# Designing a minibinder against a Dietzia M23 family metallopeptidase

The target is an M23 family metallopeptidase from Dietzia, possibly a single domain of it.

Target sequence: MSSPLPGPVSVSTPFDPPAQRWLPGHRGVDLAGTVLASVRAPADGTVLFAGAVGGRPVLSIDHGGGVRTTYEPVRATVRAGDPVIEGVEVGRLLAGHPGCPVEACLHWGARVTSGDPSGDDDDYVDPLSLLADSERPIRLKPTRPGDGAG

Starting binder: MRDIDINIMPDFKYKDGLRLYWVYGIVTLNSGEVRLVHKPFYLSDPPTRYEIKRAKREIYNLALKLQ

Backbone model:
């Protein structure tokens, strides 16, 4: 998969952080972005859902093989049933995600199901673990002084 | 139903020390049509695993009524 936001991946709230664990359904990562940033499909798939839940816009994509991703708050530019290709725009990022420390944050969730329809104990995964190595967030740390790469 | 994807999302509202959560199911019917089932719940902040399981079961049961 590739990042659903343009530019380098910037994590505002990591997967399963202690300060953000008060809701087990927060089994995704919050990515820092800007209002109306293009939100892109991280892989090929079919739009599962695009609509409001409790007045907040939610987008979900079925990638096949039991893999599904969820995006909030995203004003979708696609509809349920639409095919999507990795990298195509599926919506625009809105402000309003709870706990966001910047202009806007994208809640990005990923699930890998074993095929049972109950949904009770689906295997949520860190979406960052699904990124290609080149797409993974780089922790900013200084190179050593005097390092040849420096 | 062919499939359901059940999620929980917090809201900003509180009542009597409980926080509002939207629990929702994205339902794929046997026809392939996609429907939303959702319900508000006032739960602990954070919700207990029991509260979450109970709320998700309610959504699942609502989804079973769809054709």
């Amino acid at each position: 998969m590739s990042s659903p936001l343009p530019g380098p991946v910037s994590v505002s709230t990591p997967f399963d952080p202690p300060a953000q664990r008060w809701l087990p359904g927060h089994r995704g990562v919050d990515l820092a972005g800007t209002v109306l940033a293009s939100v892109r499909a991280p892989a090929d798939g079919t739009v599962l859902f695009a609509g409001a839940v409790g007045g907040r816009p939610v987008l979900s994509i079925d990638h096949g093989g039991g893999v599904r991703t969820t995006y909030e708050p995203v004003r979708a530019t696609v509809r349920a049933g639409d095919p999507v290709i990795e990298g195509v725009e599926v919506g625009r990022l809105l402000a309003g995600h709870p706990g966001c420390p910047v202009e806007a944050c994208l809640h990005w969730g990923a699930r890998v199901t074993s095929g049972d329809p109950s949904g009770d104990d689906d295997d949520y995964v860190d979406p960052l673990s699904l990124l290609a190595d080149s797409e993974r967030p780089i922790r900013l740390k200084p190179t050593r002084p005097g390092d040849g790469a420096g | 139903m062919r499939d359901i994807d059940i999620n929980i999302m917090p809201d900003f509202k509180y009542k009597d020390g409980l926080r509002l959560y939207w629990v929702y199911g994205i339902v794929t019917l046997n026809s392939g049509e996609v429907r939303l089932v959702h319900k508000p719940f006032y739960l602990s902040d954070p919700p207990t695993r029991y509260e979450i399981k109970r709320a998700k079961r309610e959504i699942y049961n609502l989804a079973l009524k769809l054709q």

All structures and outcomes here are computed predictions, and none has been confirmed by experiment.

## Round 1: P to Y at position 47

The template, meaning the best design so far, is initially the starting binder. Its loop residue P47 grazes target W22 and P24. Does a mutation to Y carry a binding penalty?

Prediction: None, and no bonus either, so the template stays. Y47 packs against target W22, L23 and P24, but covering more of this loop apparently adds little.

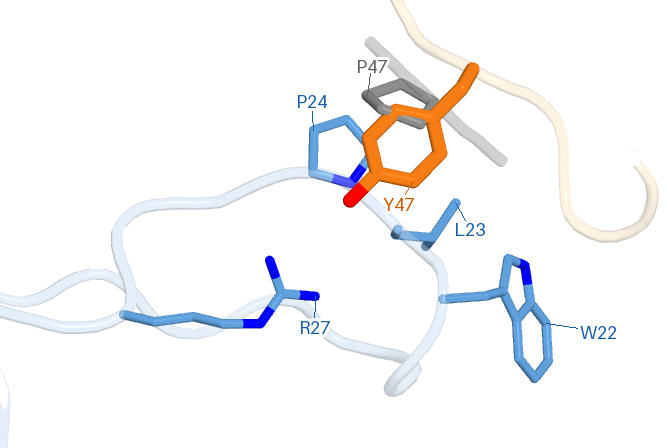
P to Y at position 47 near target W22, L23, P24 and R27, with the old side chain gray, the new one orange and target residues blue. In every panel, a dashed line is a polar contact in that particular model; the text counts only contacts that most of the models share.

## Round 2: I to T at position 26

I26, on the binder's third strand, rests on target L48 and F49. Should I prioritize T here when choosing which binders to make?

Prediction: No, deprioritize it; modelled binding falls, and the template is kept. The complex has no reliable pose from which to read new contacts. A smaller, polar side chain probably makes a poor partner for this greasy patch.

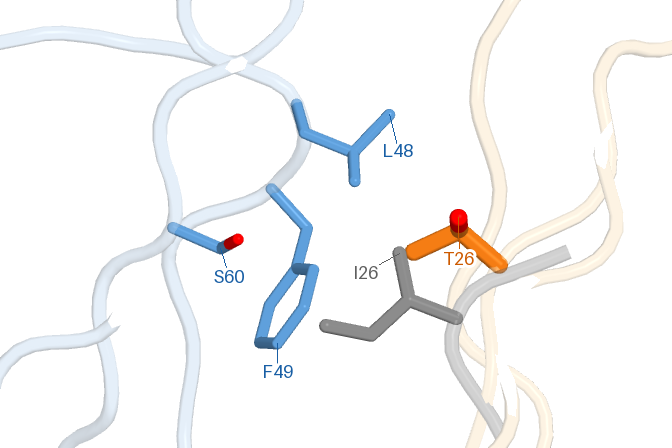
I to T at position 26, with target L48, F49 and S60.

## Round 3: Y to H at position 24

On the same strand, binder Y24 lies against target V53 and V58. Does H undermine what the template already does well?

Prediction: Yes, computed binding weakens, and the mutation is dropped. Again the binder cannot be placed with confidence. The smaller, more polar histidine ring may cover the valines less well.

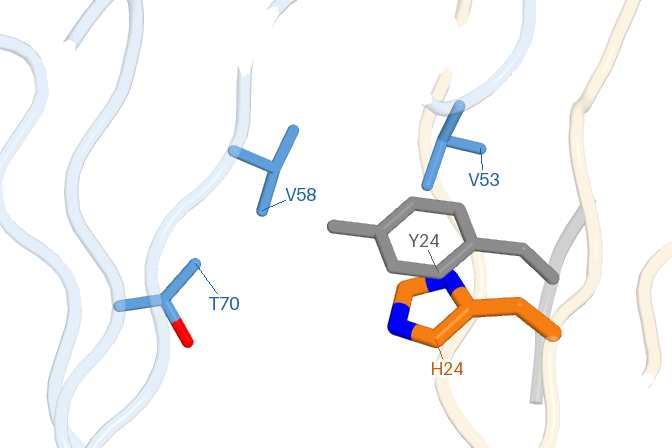
Y to H at position 24, with target V53, V58 and T70.

## Round 4: I to A at position 6

I6, on the binder's first strand, only brushes target R111, S118 and Y124. Does trimming it to A compromise binding?

Prediction: No, binding is expected to stay about the same, and the template is unchanged. A6 forms a backbone hydrogen bond to target R111, which needs no particular side chain. Binder K56 gains a hydrogen bond to target Y124, while binder W22 leaves target V53. The isoleucine side chain seems dispensable.

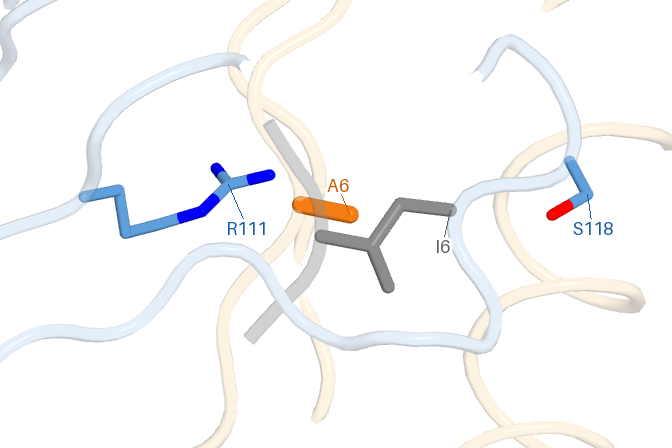
I to A at position 6, with target R111 and S118.

## Round 5: P to D at position 47

The template still has P47 lightly touching target W22 and P24. Is there any binding penalty from D?

Prediction: None; it brings a predicted bonus, and this design becomes the template. D47 has no consistent target contact, so local interactions do not explain the gain. Elsewhere, binder D11 forms a salt bridge with target R56, binder K56 hydrogen bonds to the target G119 backbone, and binder Y60 meets target P117, although binder W22 loses target V53. Added negative charge may suit this arginine-rich face.

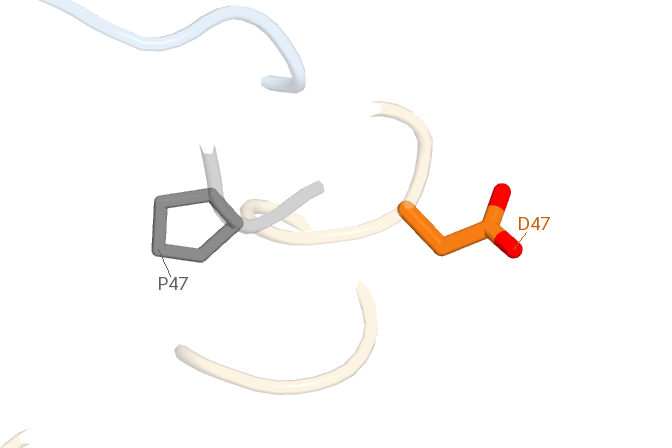
P to D at position 47, with the old binder laid onto the new pose and no target residue near enough to draw.

## Round 6: D to S at position 3 and T to E at position 28

Binder D3, on the first strand, has a salt bridge with target R68, and T28, on the third, just reaches target L48. Should I prioritize this pair of mutations?

Prediction: No, computed binding falls, and neither is kept. S3 hydrogen bonds to target R68 while E28 takes over the salt bridge. The binder shifts, losing its contacts with target G119 and P117 and bringing its K56 near the like-charged target R27. Moving the acid may pull the binder into a poorer fit, though the mutations cannot be judged separately.

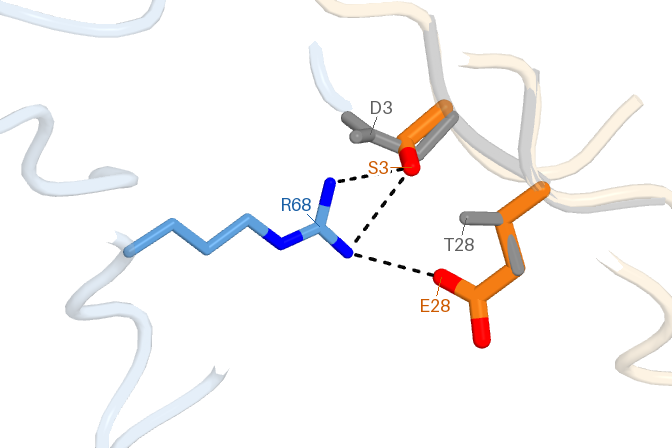
D to S at position 3 and T to E at position 28 near target R68, with the old binder laid onto the new pose.

## Round 7: H to Q at position 38

H38, on the binder's fourth strand, makes only glancing contact with target A52, V53 and G54. Does Q undermine the template's strengths?

Prediction: No, it builds on them; modelled binding improves, making this the new template. Q38 hydrogen bonds to the backbone of target A52 and G54. Its flexible amide likely reaches polar groups that the rigid histidine ring does not.

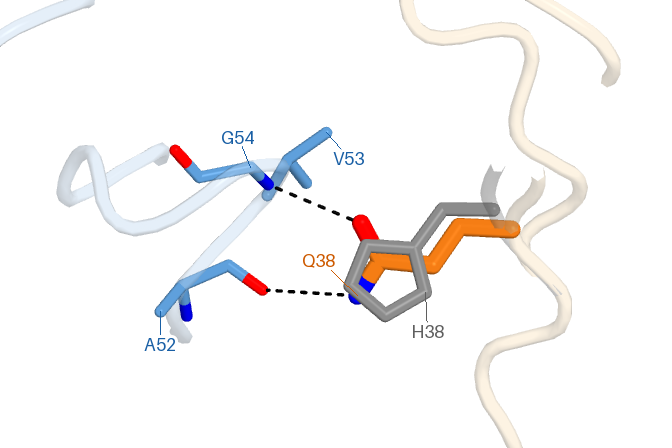
H to Q at position 38, with target A52, V53 and G54.

## Round 8: V to I at position 34

Binder V34, also on the fourth strand, sits against target A80. Tell me if I at this position compromises binding.

Prediction: No, predicted binding is intact but no better, so V34 stays. I34 touches the same target alanine, and its extra carbon seems to find nothing useful to do.

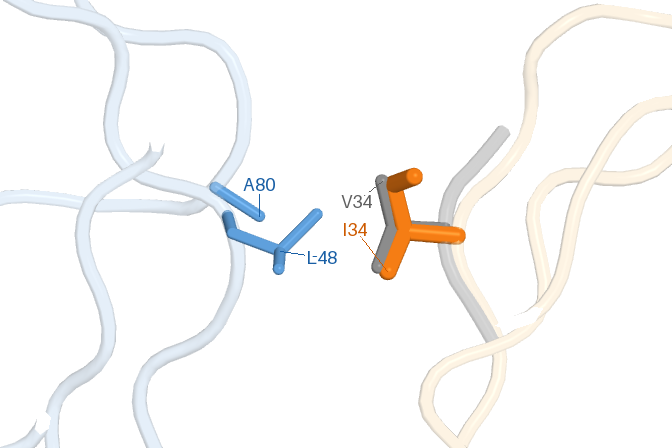
V to I at position 34, with target L48 and A80.

## Round 9: L to M at position 36 and R to L at position 49

Binder L36, on the fourth strand, packs against target F49 and V53. R49, in the binder's helix, lies near the like-charged target R21. Do these mutations bring a binding penalty?

Prediction: Yes, there is a computed penalty, and the template stands. M36 holds target F49 but not V53, which binder W22 now touches. L49 has no stable target contact. Methionine may fit less snugly, or losing the arginine may cost more than relieving its repulsion gains; the pair leaves this open.

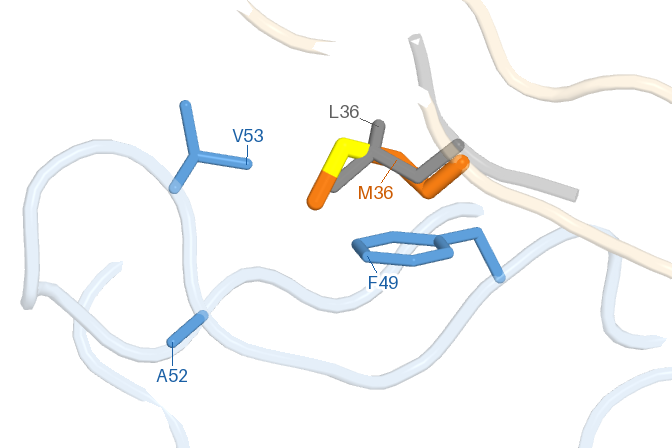
L to M at position 36, with target F49, A52 and V53.

## Round 10: L to I at position 36

Binder L36 still spans target F49 and V53. Should I prioritize I in its place?

Prediction: There is no particular reason to; expected binding hardly changes, and L36 remains. I36 keeps target F49 and gives up V53, while binder R49 packs against target R21. Losing this V53 contact is therefore unlikely to explain round 9 by itself.

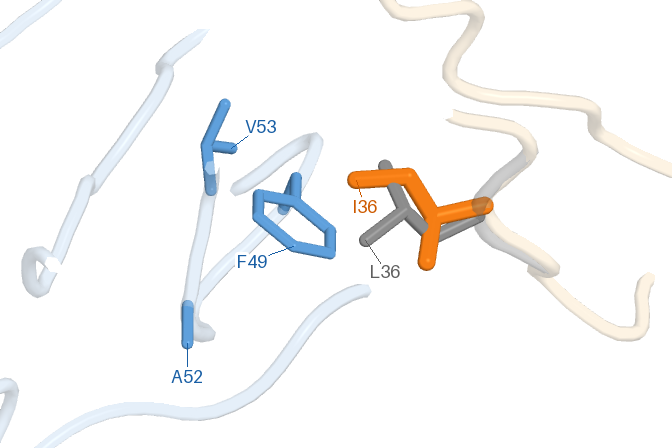
L to I at position 36, with target F49, A52 and V53.

## Round 11: M to F at position 9 and I to Y at position 52

M9, on the binder's first strand, nestles against target V53 and R56, and I52, in its helix, skims target R27. Do these mutations undermine the template?

Prediction: Yes, modelled binding declines, and both are discarded. F9 keeps the same partners and Y52 packs on target W22. However, binder D5 leaves target L48, and the salt bridge from binder D11 to target R56 breaks. Either bulky ring could be disturbing the fit.

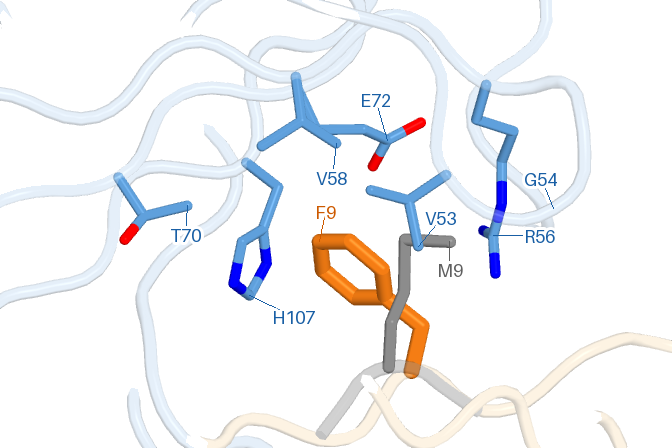
M to F at position 9, with target V53, G54, R56, V58, T70, E72 and H107.

## Round 12: L to G at position 36

The template's L36 continues to cover target F49 and V53. Does G compromise binding?

Prediction: Yes, predicted binding is severely compromised, and the template is retained. No dependable pose emerges. Glycine removes the side chain and may also loosen the strand. Since isoleucine is tolerated, the likely need is hydrophobic bulk against target F49.

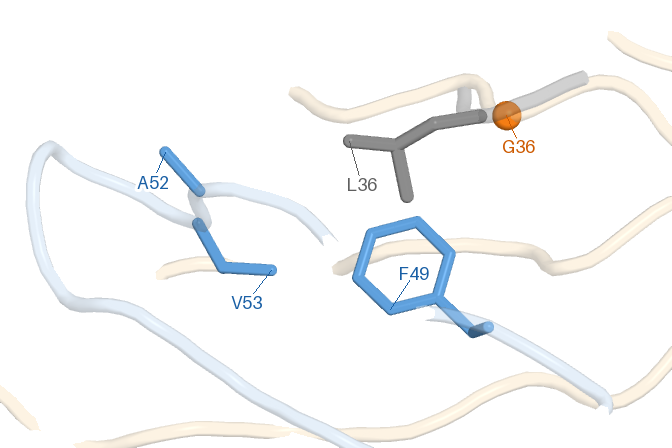
L to G at position 36, with target F49, A52 and V53.

## Round 13: F to D at position 12 and Y to H at position 21

Binder F12, in a loop, leans on target P98, and Y21, on the third strand, leans on target P24. Is there any binding penalty from replacing both?

Prediction: None; the computed bonus is large, and both mutations enter the template. D12 still packs against target P98, H21 has no lasting target contact, and binder M9 picks up target E72. These modest changes do not explain so large a gain. Another acid near target R56 may help, but neither mutation can be credited alone.

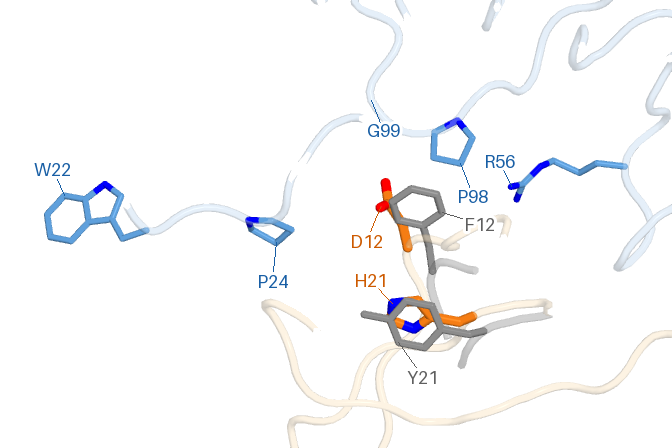
F to D at position 12 and Y to H at position 21, with target W22, P24, R56, P98 and G99.

## Round 14: N to W at position 7 and M to Y at position 9

On the binder's first strand, N7 packs against target R111 and hydrogen bonds to target Y124, while M9 contacts target V53, R56 and E72. Should I prioritize this pair?

Prediction: No, deprioritize it; expected binding falls sharply, and the template holds. W7 spreads over target R68, T69, T70, R111 and Y124 but lacks the hydrogen bond. Y9 hydrogen bonds to target R56 and keeps E72, but loses V53. Binder D5 and I8 leave target L48 and R27, respectively, and binder P10 loses its backbone hydrogen bond to target R56. The rings may be prying the strand out of place.

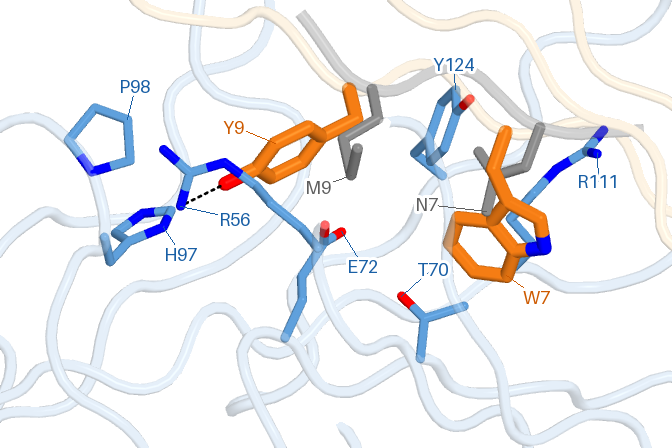
N to W at position 7 and M to Y at position 9, with target R56, T70, E72, H97, P98, R111 and Y124.

## Round 15: W to R at position 22 and P to K at position 46

Binder W22, on the third strand, covers target G54, and the binder's loop residue P46 rests on target P24. Do these mutations undermine the template?

Prediction: Yes, modelled binding is much weaker, and neither is carried forward. R22 forms a salt bridge with target E72 and a hydrogen bond to the target V53 backbone, but presses against the positive target R56. K46 only grazes target W22. Binder M9 trades target V53 and R56 for H107, and binder N7 loses its hydrogen bond to target Y124. Added positive charge and lost packing plausibly both contribute.

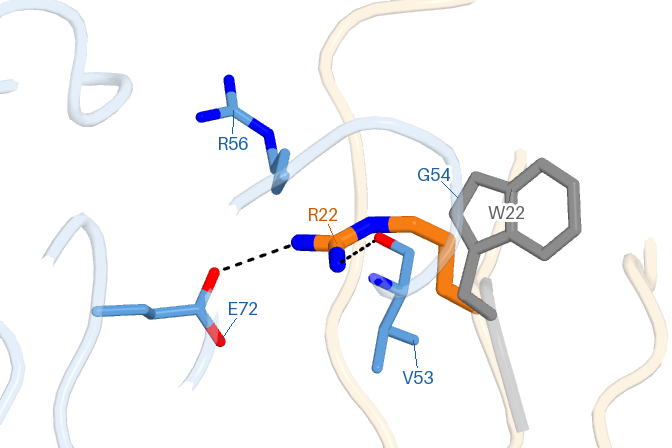
W to R at position 22, with target V53, G54, R56 and E72.

## Round 16: I to Y at position 6 and Y to W at position 60

Binder I6 now has a backbone hydrogen bond to target R111, and Y60, in the binder's helix, packs against target P117. Tell me if these mutations compromise binding.

Prediction: Yes, computed binding drops steeply, leaving the template unchanged. Y6 keeps the backbone bond, but W60 has no steady hold on the target. Binder D45 meets target P24, while binder D47 loses the salt bridge it has with target R27 in the template. The larger rings may crowd the area around target P117, though their separate effects are unknown.

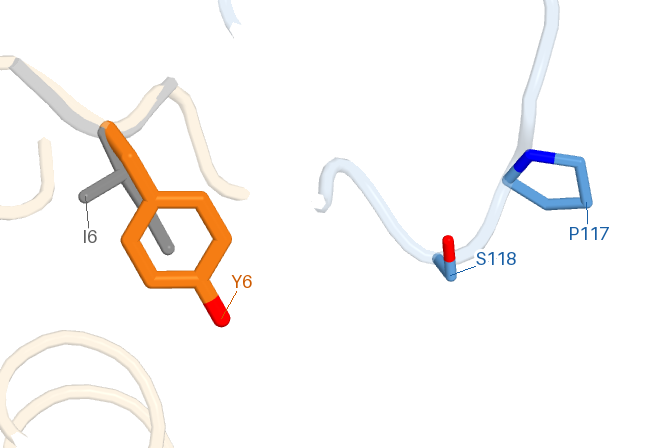
I to Y at position 6, with target P117 and S118.

## Which design comes out best?

The round 13 design is predicted to bind far better than the starting binder, with a confidently modelled interface. It carries P to D at position 47, H to Q at position 38, F to D at position 12 and Y to H at position 21.

Final binder: MRDIDINIMPDDKYKDGLRLHWVYGIVTLNSGEVRLVQKPFYLSDPDTRYEIKRAKREIYNLALKLQ

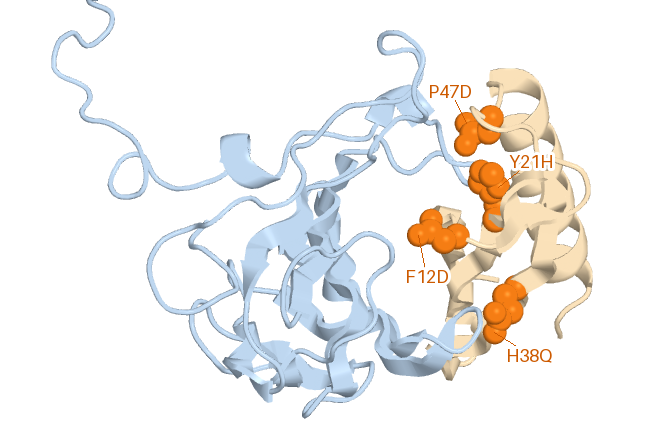
The whole final complex, with the target pale blue, the binder pale orange and side chains that differ from the start as orange spheres.

## What does this target want from a binder?

The predictions favor hydrophobic cover for target L48, F49 and V53, supplied by binder Y24, I26 and L36. Position 36 accepts isoleucine too. Beside this patch they favor glutamine at position 38, hydrogen bonding to the target backbone at G54.

They also favor acids facing the target's arginines. In the best model, binder D3 pairs with target R68, D5 with R68 and R111, D11 with R56, and D47 with R27. Binder D12 and H21 are supported only as a pair. Binder N7, M9, W22, P46 and Y60 look worth keeping, although each is replaced only alongside another mutation.

The predictions argue against smaller polar residues at binder positions 24 and 26, and against glycine at 36. Less certainly, they disfavor added aromatic bulk on the first strand, moving the acid from position 3 to 28, and positive charge near target R56. Extra contact alone, as with tyrosine at position 47, need not improve predicted binding.